# Designing a minibinder against a bacterial transglycosylase SLT domain

This site on a bacterial transglycosylase SLT domain-containing protein is mostly loop, with a short stretch of helix. Hydrophobic side chains lie among charged groups, amides and exposed backbone, so a binder has to cover the greasy patches while finding partners for the polar atoms it takes away from water.

Target sequence: MLRPQRALVPVFFALISLDLSAQQVSDISPHLRQALKQAIAEASSFSDRFDAEVWLIDMSGRIAHMVSDKLERIQILRAAHAHATAHKLPVDVVLGLIETESHFNRFALSGAGAQGLMQIMPFWKLEIGRPMDNLIDIDTNIRYGCTILKHYLNRENGDMVKALARYNGSRGKTIYPNKVLTNRSRYQ

Starting binder, 89 residues: MKKYKFKFRPIKYSSGDKEYGDFILILKDGDKKRGAVMPFPPEDLPKIEKLAEIIKTSPELQEKFKKKFGNPDAFQKFFQELVEEALKQ

Co-folded model of the target and the binder:
């Protein structure tokens, strides 16, 4: 968890919440307002909401050179945090995987048909989802990728290096896992 | 490269006895790419292939995609609207 211990700034968070309540809502774009509401709603406590906001701002800055749109950065980071957490995956590994697979380009398409942020092959829609799922949708793509990575992690008894090798089809090799784990360090 | 290049990939994929399709559009501007994807039922492949030909032969439609190259969400939404309309035929 990327939480500063002393960085509880209840007054700061309360002032932001107060500023956004009645008088500021009309001045915020609908997309930014939606992203903020979703990030806040996913916090399980007031302290968790501060931690979520701090983490989102920090990671948004770290990926800005790959994703220029701030609302898109928030959408990607929120989805990565939510789905990695739900699958008990390290969030920094998932962010490293996204960077390795697509450089955070949600519209990445490979010659083999791999799609989006985590480069999901469409046959996975028939294995773990629905054919009508759109794999360039941010939340959908990351949900698939975390589900697949968790599946391989379970098959490899918690060995992340071996799970990552399976993820990209390079079982028994370490080149791809090492690349992901190197990229992971940017999100620690 | 100044000229945009359109590539269309209607693909079918399967797992066991299940089958579905993805209609993929890639627009290239030199080294830069923009992509859009719409899923389709396998029985609609002929409609998808017809739409691909319509876009390939319509400078007006191509220009609308080019104008949206810098806006990925608008690019995807326009493609989605075209596919949805084609599937109604």

All structures and changes in binding described here are predictions, not measurements.

The starting binder meets the site mainly through three strands. Its Y13, S15 and K18 gather around L126 in the target's helix, and its D22 pairs with target Q115 and K125. Binder I24, I26 and V37 cover target L109, while binder Y20 and P39 rest on target M132. Each step makes changes to the best design so far, called the reference, and is judged against it. Changes always refer to binder residues.

## Strand 1 and helix 1

Step 1, P10I/S14A, is predicted to be strongly beneficial. Both positions are in strand 1. Residue 10 has no stable target contact before or after, and residue 14 only grazes target F123 and L126. Nearby, binder R9 moves its packing from target G111 to L109, and binder I11 gains target G113. Replacing proline may let the strand take a more regular shape, though the two changes are not tested separately. Both are carried forward in the new reference.

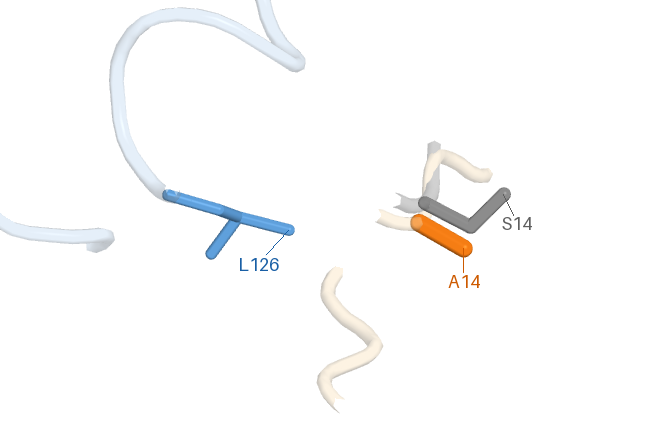
S14A near target L126, with the old binder overlaid on the new pose, the old side chain in gray, the new one in orange and the target in blue. Only one of the repeated predictions is pictured each time, with dashes for its possible hydrogen bonds; some don't hold up in repeat predictions, and the text doesn't count them.

Step 2 makes E53F/K56W in helix 1, and the modelled interaction gets much weaker. Neither position holds a target contact in either form, yet the binder shifts. Its R9, Y13 and S15 lose their packing on target L109, F123 and L126 respectively, and its Y13 picks up target P131. Trading charged residues for large aromatics may disturb the binder's own structure. The reference is unchanged.

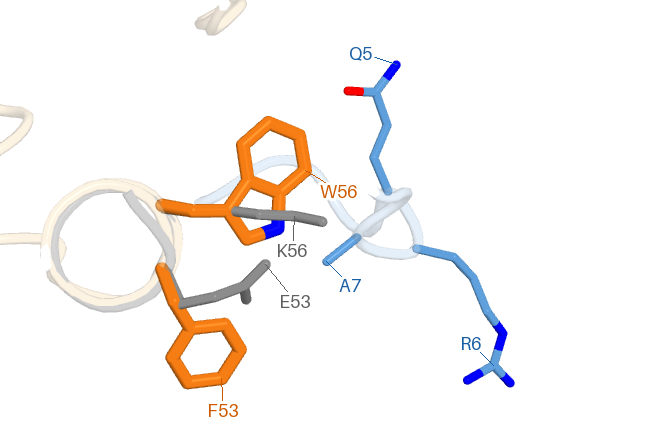
E53F/K56W with target Q5, R6 and A7, the old binder overlaid on the new pose.

## Around target L109 and Q115

Step 3, I24Q/K32Y, is expected to hurt. In strand 2, binder I24 lies against target L109 and Q115, whereas glutamine keeps only L109. Position 32, in strand 3, makes no lasting contact either way. The pose moves, and binder S15 loses its hydrogen bond to target E127. A polar amide is plausibly a poorer neighbour for the target's leucine, although K32Y may share the cost.

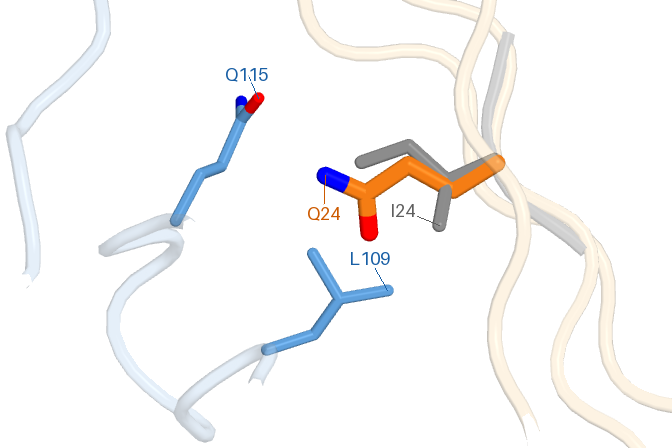
I24Q beside target L109 and Q115, the old binder overlaid on the new pose.

Step 4, R9K/I55L, is inferior by the score. Lysine in strand 1 touches target L109 as arginine does, and position 55 in helix 1 stays out of the interface. The contacts do not explain the loss. Arginine's broad guanidinium group may suit this loop better, or the helix change may alter the binder's internal packing.

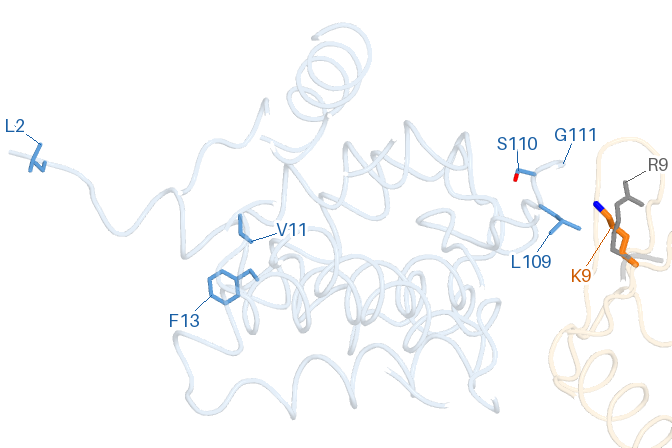
R9K with nearby target residues, including L109, S110 and G111.

Step 5 introduces R9W/D22E, which is predicted to be strongly deleterious. Tryptophan keeps the contact with target L109 and adds G111. In strand 2, glutamate retains aspartate's hydrogen bond to target Q115 and salt bridge with target K125. However, the binder shifts, its Y13 lets go of target K125, and its I11 leaves target G113. The larger side chains may keep their own partners only by displacing their neighbours.

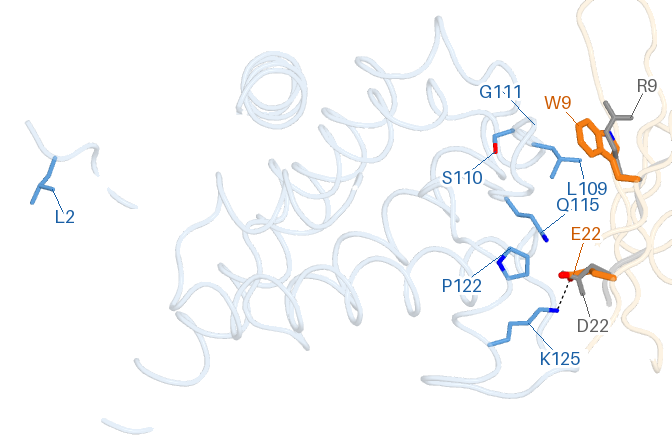
R9W/D22E among target residues including L109, G111, Q115 and K125.

## Strand 3 beside target F107 and I136

With I10T/G35E in step 6, the modelled interaction gets weaker. Position 10 still has no regular target partner. Binder G35, in strand 3, brushes target F107 and I136, while glutamate brushes only F107. In the altered pose, binder S15 loses target E127 and binder Y20 loses target M132. A carboxylate may be unwelcome beside this hydrophobic patch, but I10T could also contribute.

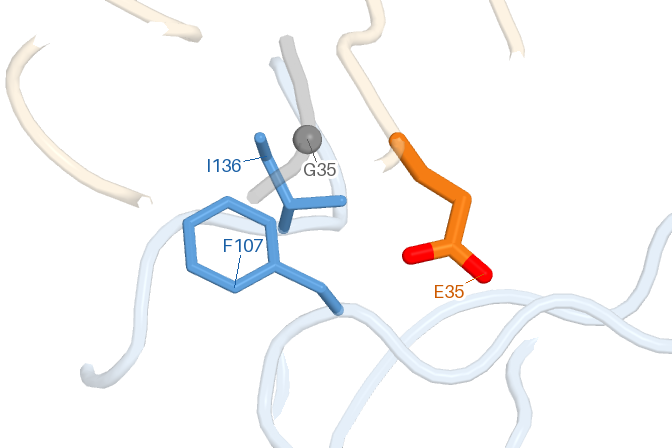
G35E next to target F107 and I136.

Step 7, A36S/E49M, is predicted to be deleterious. Residue 36 in strand 3 makes only glancing contact with target I136 as either alanine or serine, and residue 49 in helix 1 has no persistent contact. The binder moves, separating its Y20 from target M132 and its R34 from target F107. The effect appears indirect and cannot be assigned to either change.

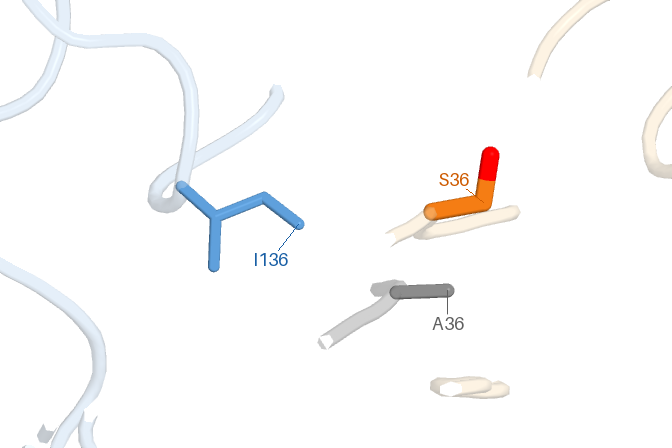
A36S next to target I136.

## Strands 1 and 2 across the target's helix and loop

Step 8, Y13G/A52S, is predicted to be neutral. In strand 1, binder Y13 lies across target P122, F123, K125 and L126 and hydrogen-bonds to K125, whereas glycine scarcely reaches L126. Position 52 in helix 1 remains outside the interface. As the pose shifts, binder Y20 takes up target P122, F123 and K125, which may explain why losing so well-connected a ring is tolerated. The reference keeps Y13.

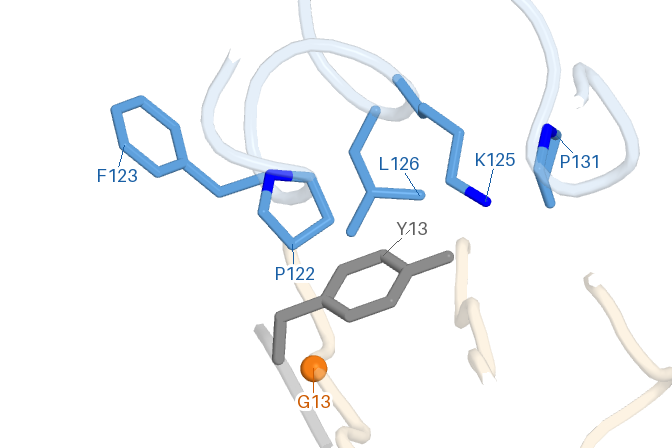
Y13G with target P122, F123, K125, L126 and P131.

Step 9, I26L/K56L, is about level with the reference by the score and is not carried forward. Leucine at position 26 in strand 2 covers target L109 as isoleucine does, and position 56 in helix 1 gains no stable contact. Either aliphatic side chain seems able to serve this patch.

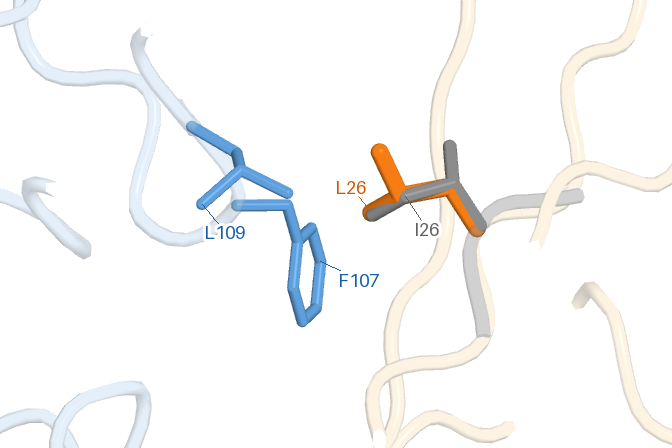
I26L beside target F107 and L109.

Step 10, D22N/I24L, is expected to hurt badly. In the reference, binder D22 bonds to target Q115 and K125, and binder I24 sits against target L109 and Q115. The variant cannot be placed reliably on the target, so its contacts are unknown. Asparagine lacks the charge needed for the salt bridge, which is a plausible cause, but the altered branching at position 24 may matter too.

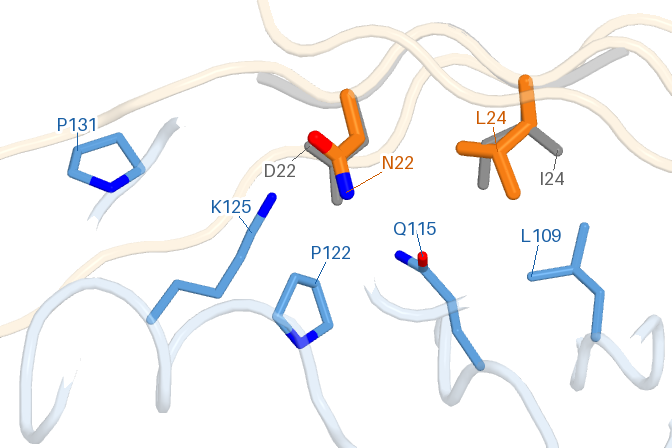
D22N/I24L overlaid on the reference pose, with target residues including L109, Q115 and K125.

## Strands 2 and 3 across the site

Step 11 makes G35W/P39L in strand 3 and is far inferior by the score. Where glycine hardly meets the target, tryptophan hydrogen-bonds to the backbone of target F107 and presses against F107, A108, L109, Q115 and I136. Leucine keeps proline's contacts with target P131 and M132. The binder is displaced, and its R9 and S15 lose packing on target L109 and E127 respectively. Added contact is no guarantee of improvement: the indole may act as a wedge, or losing proline may reshape the strand.

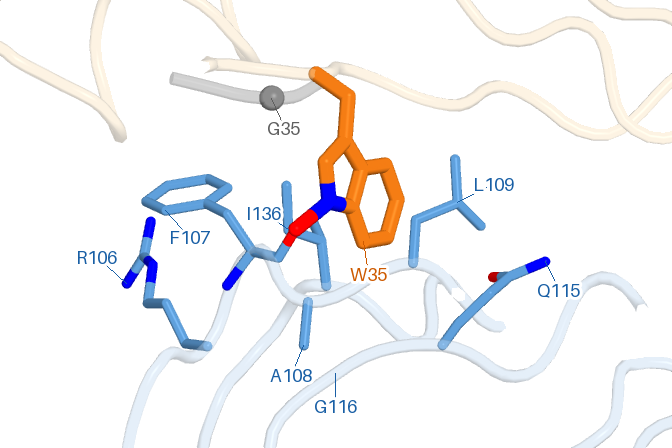
G35W among target residues including F107, A108, L109, Q115 and I136.

In step 12, K18G/E85K, the modelled interaction gets weaker. Binder K18 in strand 2 hydrogen-bonds to the backbone of target L126, and glycine offers no replacement. Position 85 in helix 3 has no settled contact in either form. The pose changes, and binder R9, I11 and Y13 each lose some packing. The missing bond or a more flexible strand could be responsible, as could the charge reversal at position 85.

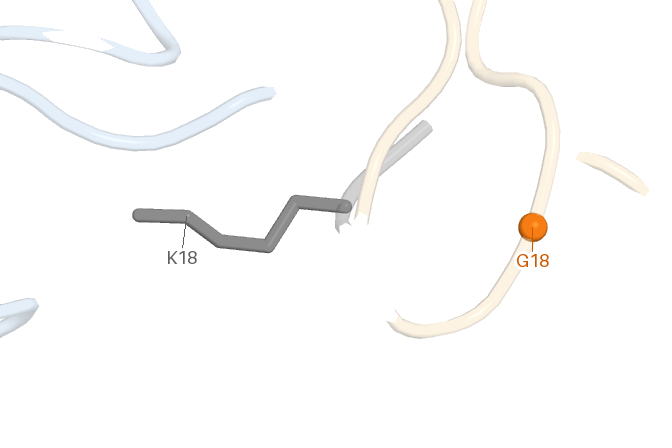
K18G, the old binder overlaid on the new pose, with no target residue near enough to be drawn.

Step 13, D22Q/V37L, is predicted to be highly deleterious. Glutamine keeps the hydrogen bond to target Q115 but loses the salt bridge with target K125. Leucine in strand 3 retains valine's contact with target I136, and its backbone gains a hydrogen bond to target N134. Binder Y13 slips off target F123 and L126 as the pose moves. This again suggests that charge matters at position 22, although the bulkier residue 37 is not excluded.

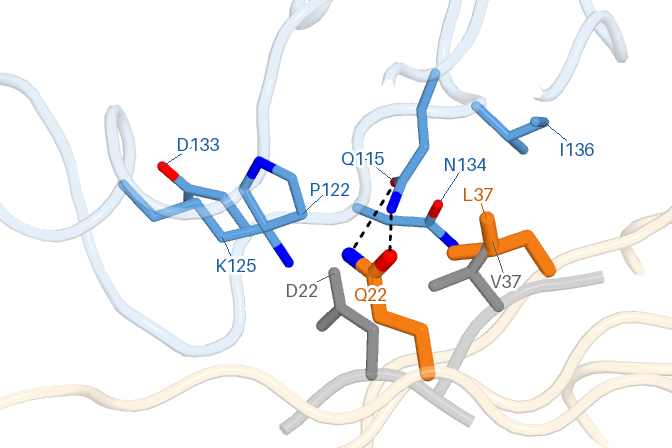
D22Q/V37L with target residues including Q115, K125, N134 and I136.

Step 14 brings K18V/K32H, which is expected to hurt greatly. Valine rests against target L126 but cannot make lysine's side-chain hydrogen bond to its backbone. Position 32 remains without a regular partner, and binder S15 loses its packing on target E127. Together with step 12, this suggests a preference for a long hydrogen-bond donor at position 18, though neither step isolates it.

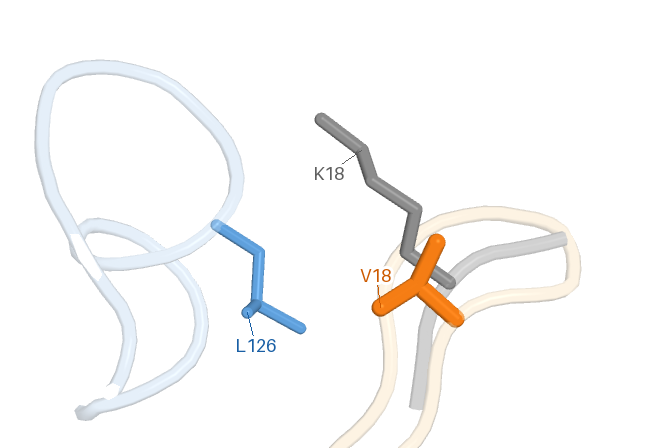
K18V beside target L126.

Step 15, G35S/K68L, is predicted to be neutral, and the reference stays. Serine turns glycine's glancing approach to target F107 into packing, while position 68 in helix 2 stays clear of the interface. Set beside the glutamate and tryptophan variants, this suggests that position 35 has room for a small side chain.

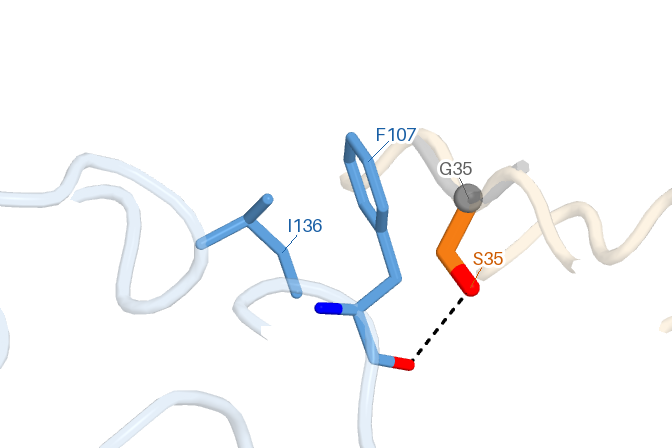
G35S near target F107 and I136, the old binder overlaid on the new pose.

Step 16, I26L/F69S, is superior by the score, and both changes enter the reference. Residue 26 covers target L109 before and after, and residue 69 in helix 2 has no stable target contact, so the contacts offer no explanation. Because I26L also appears in the neutral step 9, an indirect effect of F69S is possible. Alternatively, K56L may mask a benefit of I26L in that step.

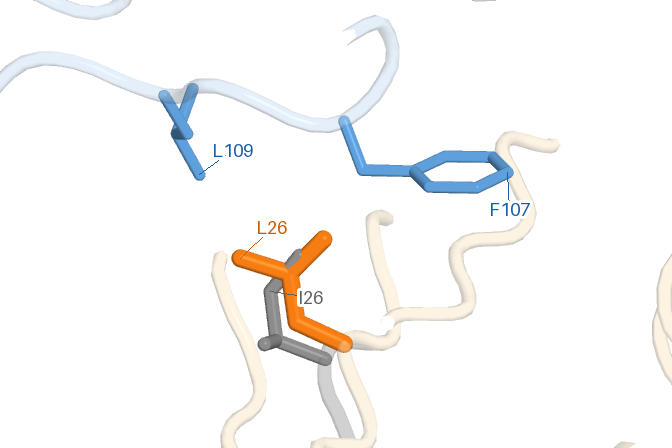
I26L with target F107 and L109.

With K33R/V37K in step 17, the modelled interaction gets far weaker. Both are in strand 3. Arginine turns a faint contact with target N105 and F107 into packing, with a hydrogen bond to N105. Lysine at position 37 gives up valine's contact with target I136, instead touching target N134 and bonding to the backbone of target D133. It also brings a positive charge close to target K125. Repulsion and lost hydrophobic cover probably outweigh the new bonds.

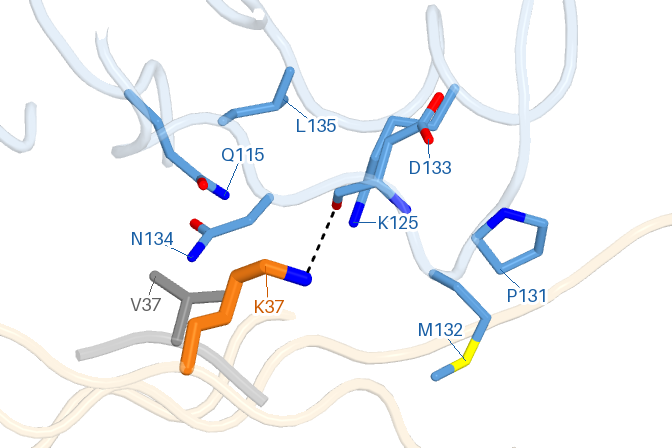
V37K among target residues including K125, D133 and N134.

## The interface as a whole

The best design overall is the reference from step 16, carrying P10I/S14A/I26L/F69S. It is far superior to the start by the score, and its interface is modelled with confidence.

Final sequence: MKKYKFKFRIIKYASGDKEYGDFILLLKDGDKKRGAVMPFPPEDLPKIEKLAEIIKTSPELQEKFKKKSGNPDAFQKFFQELVEEALKQ

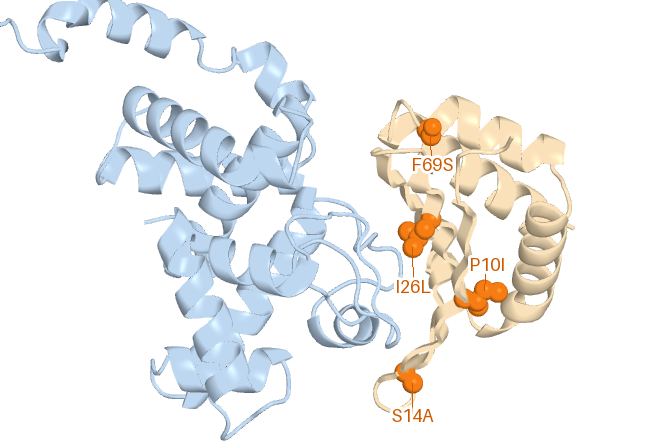
The final complex, with the target in pale blue, the binder in pale orange and the side chains that differ from the start as orange spheres.

The predictions favor a sheet that combines well-placed polar groups with moderately sized hydrophobic ones. Since the changes come in pairs, preferences at single positions are inferences. Binder position 22 suits a short acid, aspartate, joining target Q115 and K125. Long donors suit the target's backbone, with binder K18 bonding to target L126 and, in the final model, binder R9 to target S110 and G111. Binder S15 and Q76 add hydrogen bonds to target E127 and N134 respectively.

For hydrophobic cover, the predictions favor binder I24 and leucine or isoleucine at 26 over target L109, and binder V37 on target I136. Binder Y20 and P39 cover target P131 and M132. Binder Y13 supplies an aromatic ring to the target's helix, although Y20 appears able to stand in. Residues with little direct contact also count, as the predicted gain from P10I/S14A shows.

The predictions argue against neutralizing or lengthening binder D22, replacing binder R9 or K18, putting a large or charged side chain at position 35, and placing a positive charge at position 37, near target K125. They also disfavor added bulk that makes new contacts while shifting the sheet away from those it already has.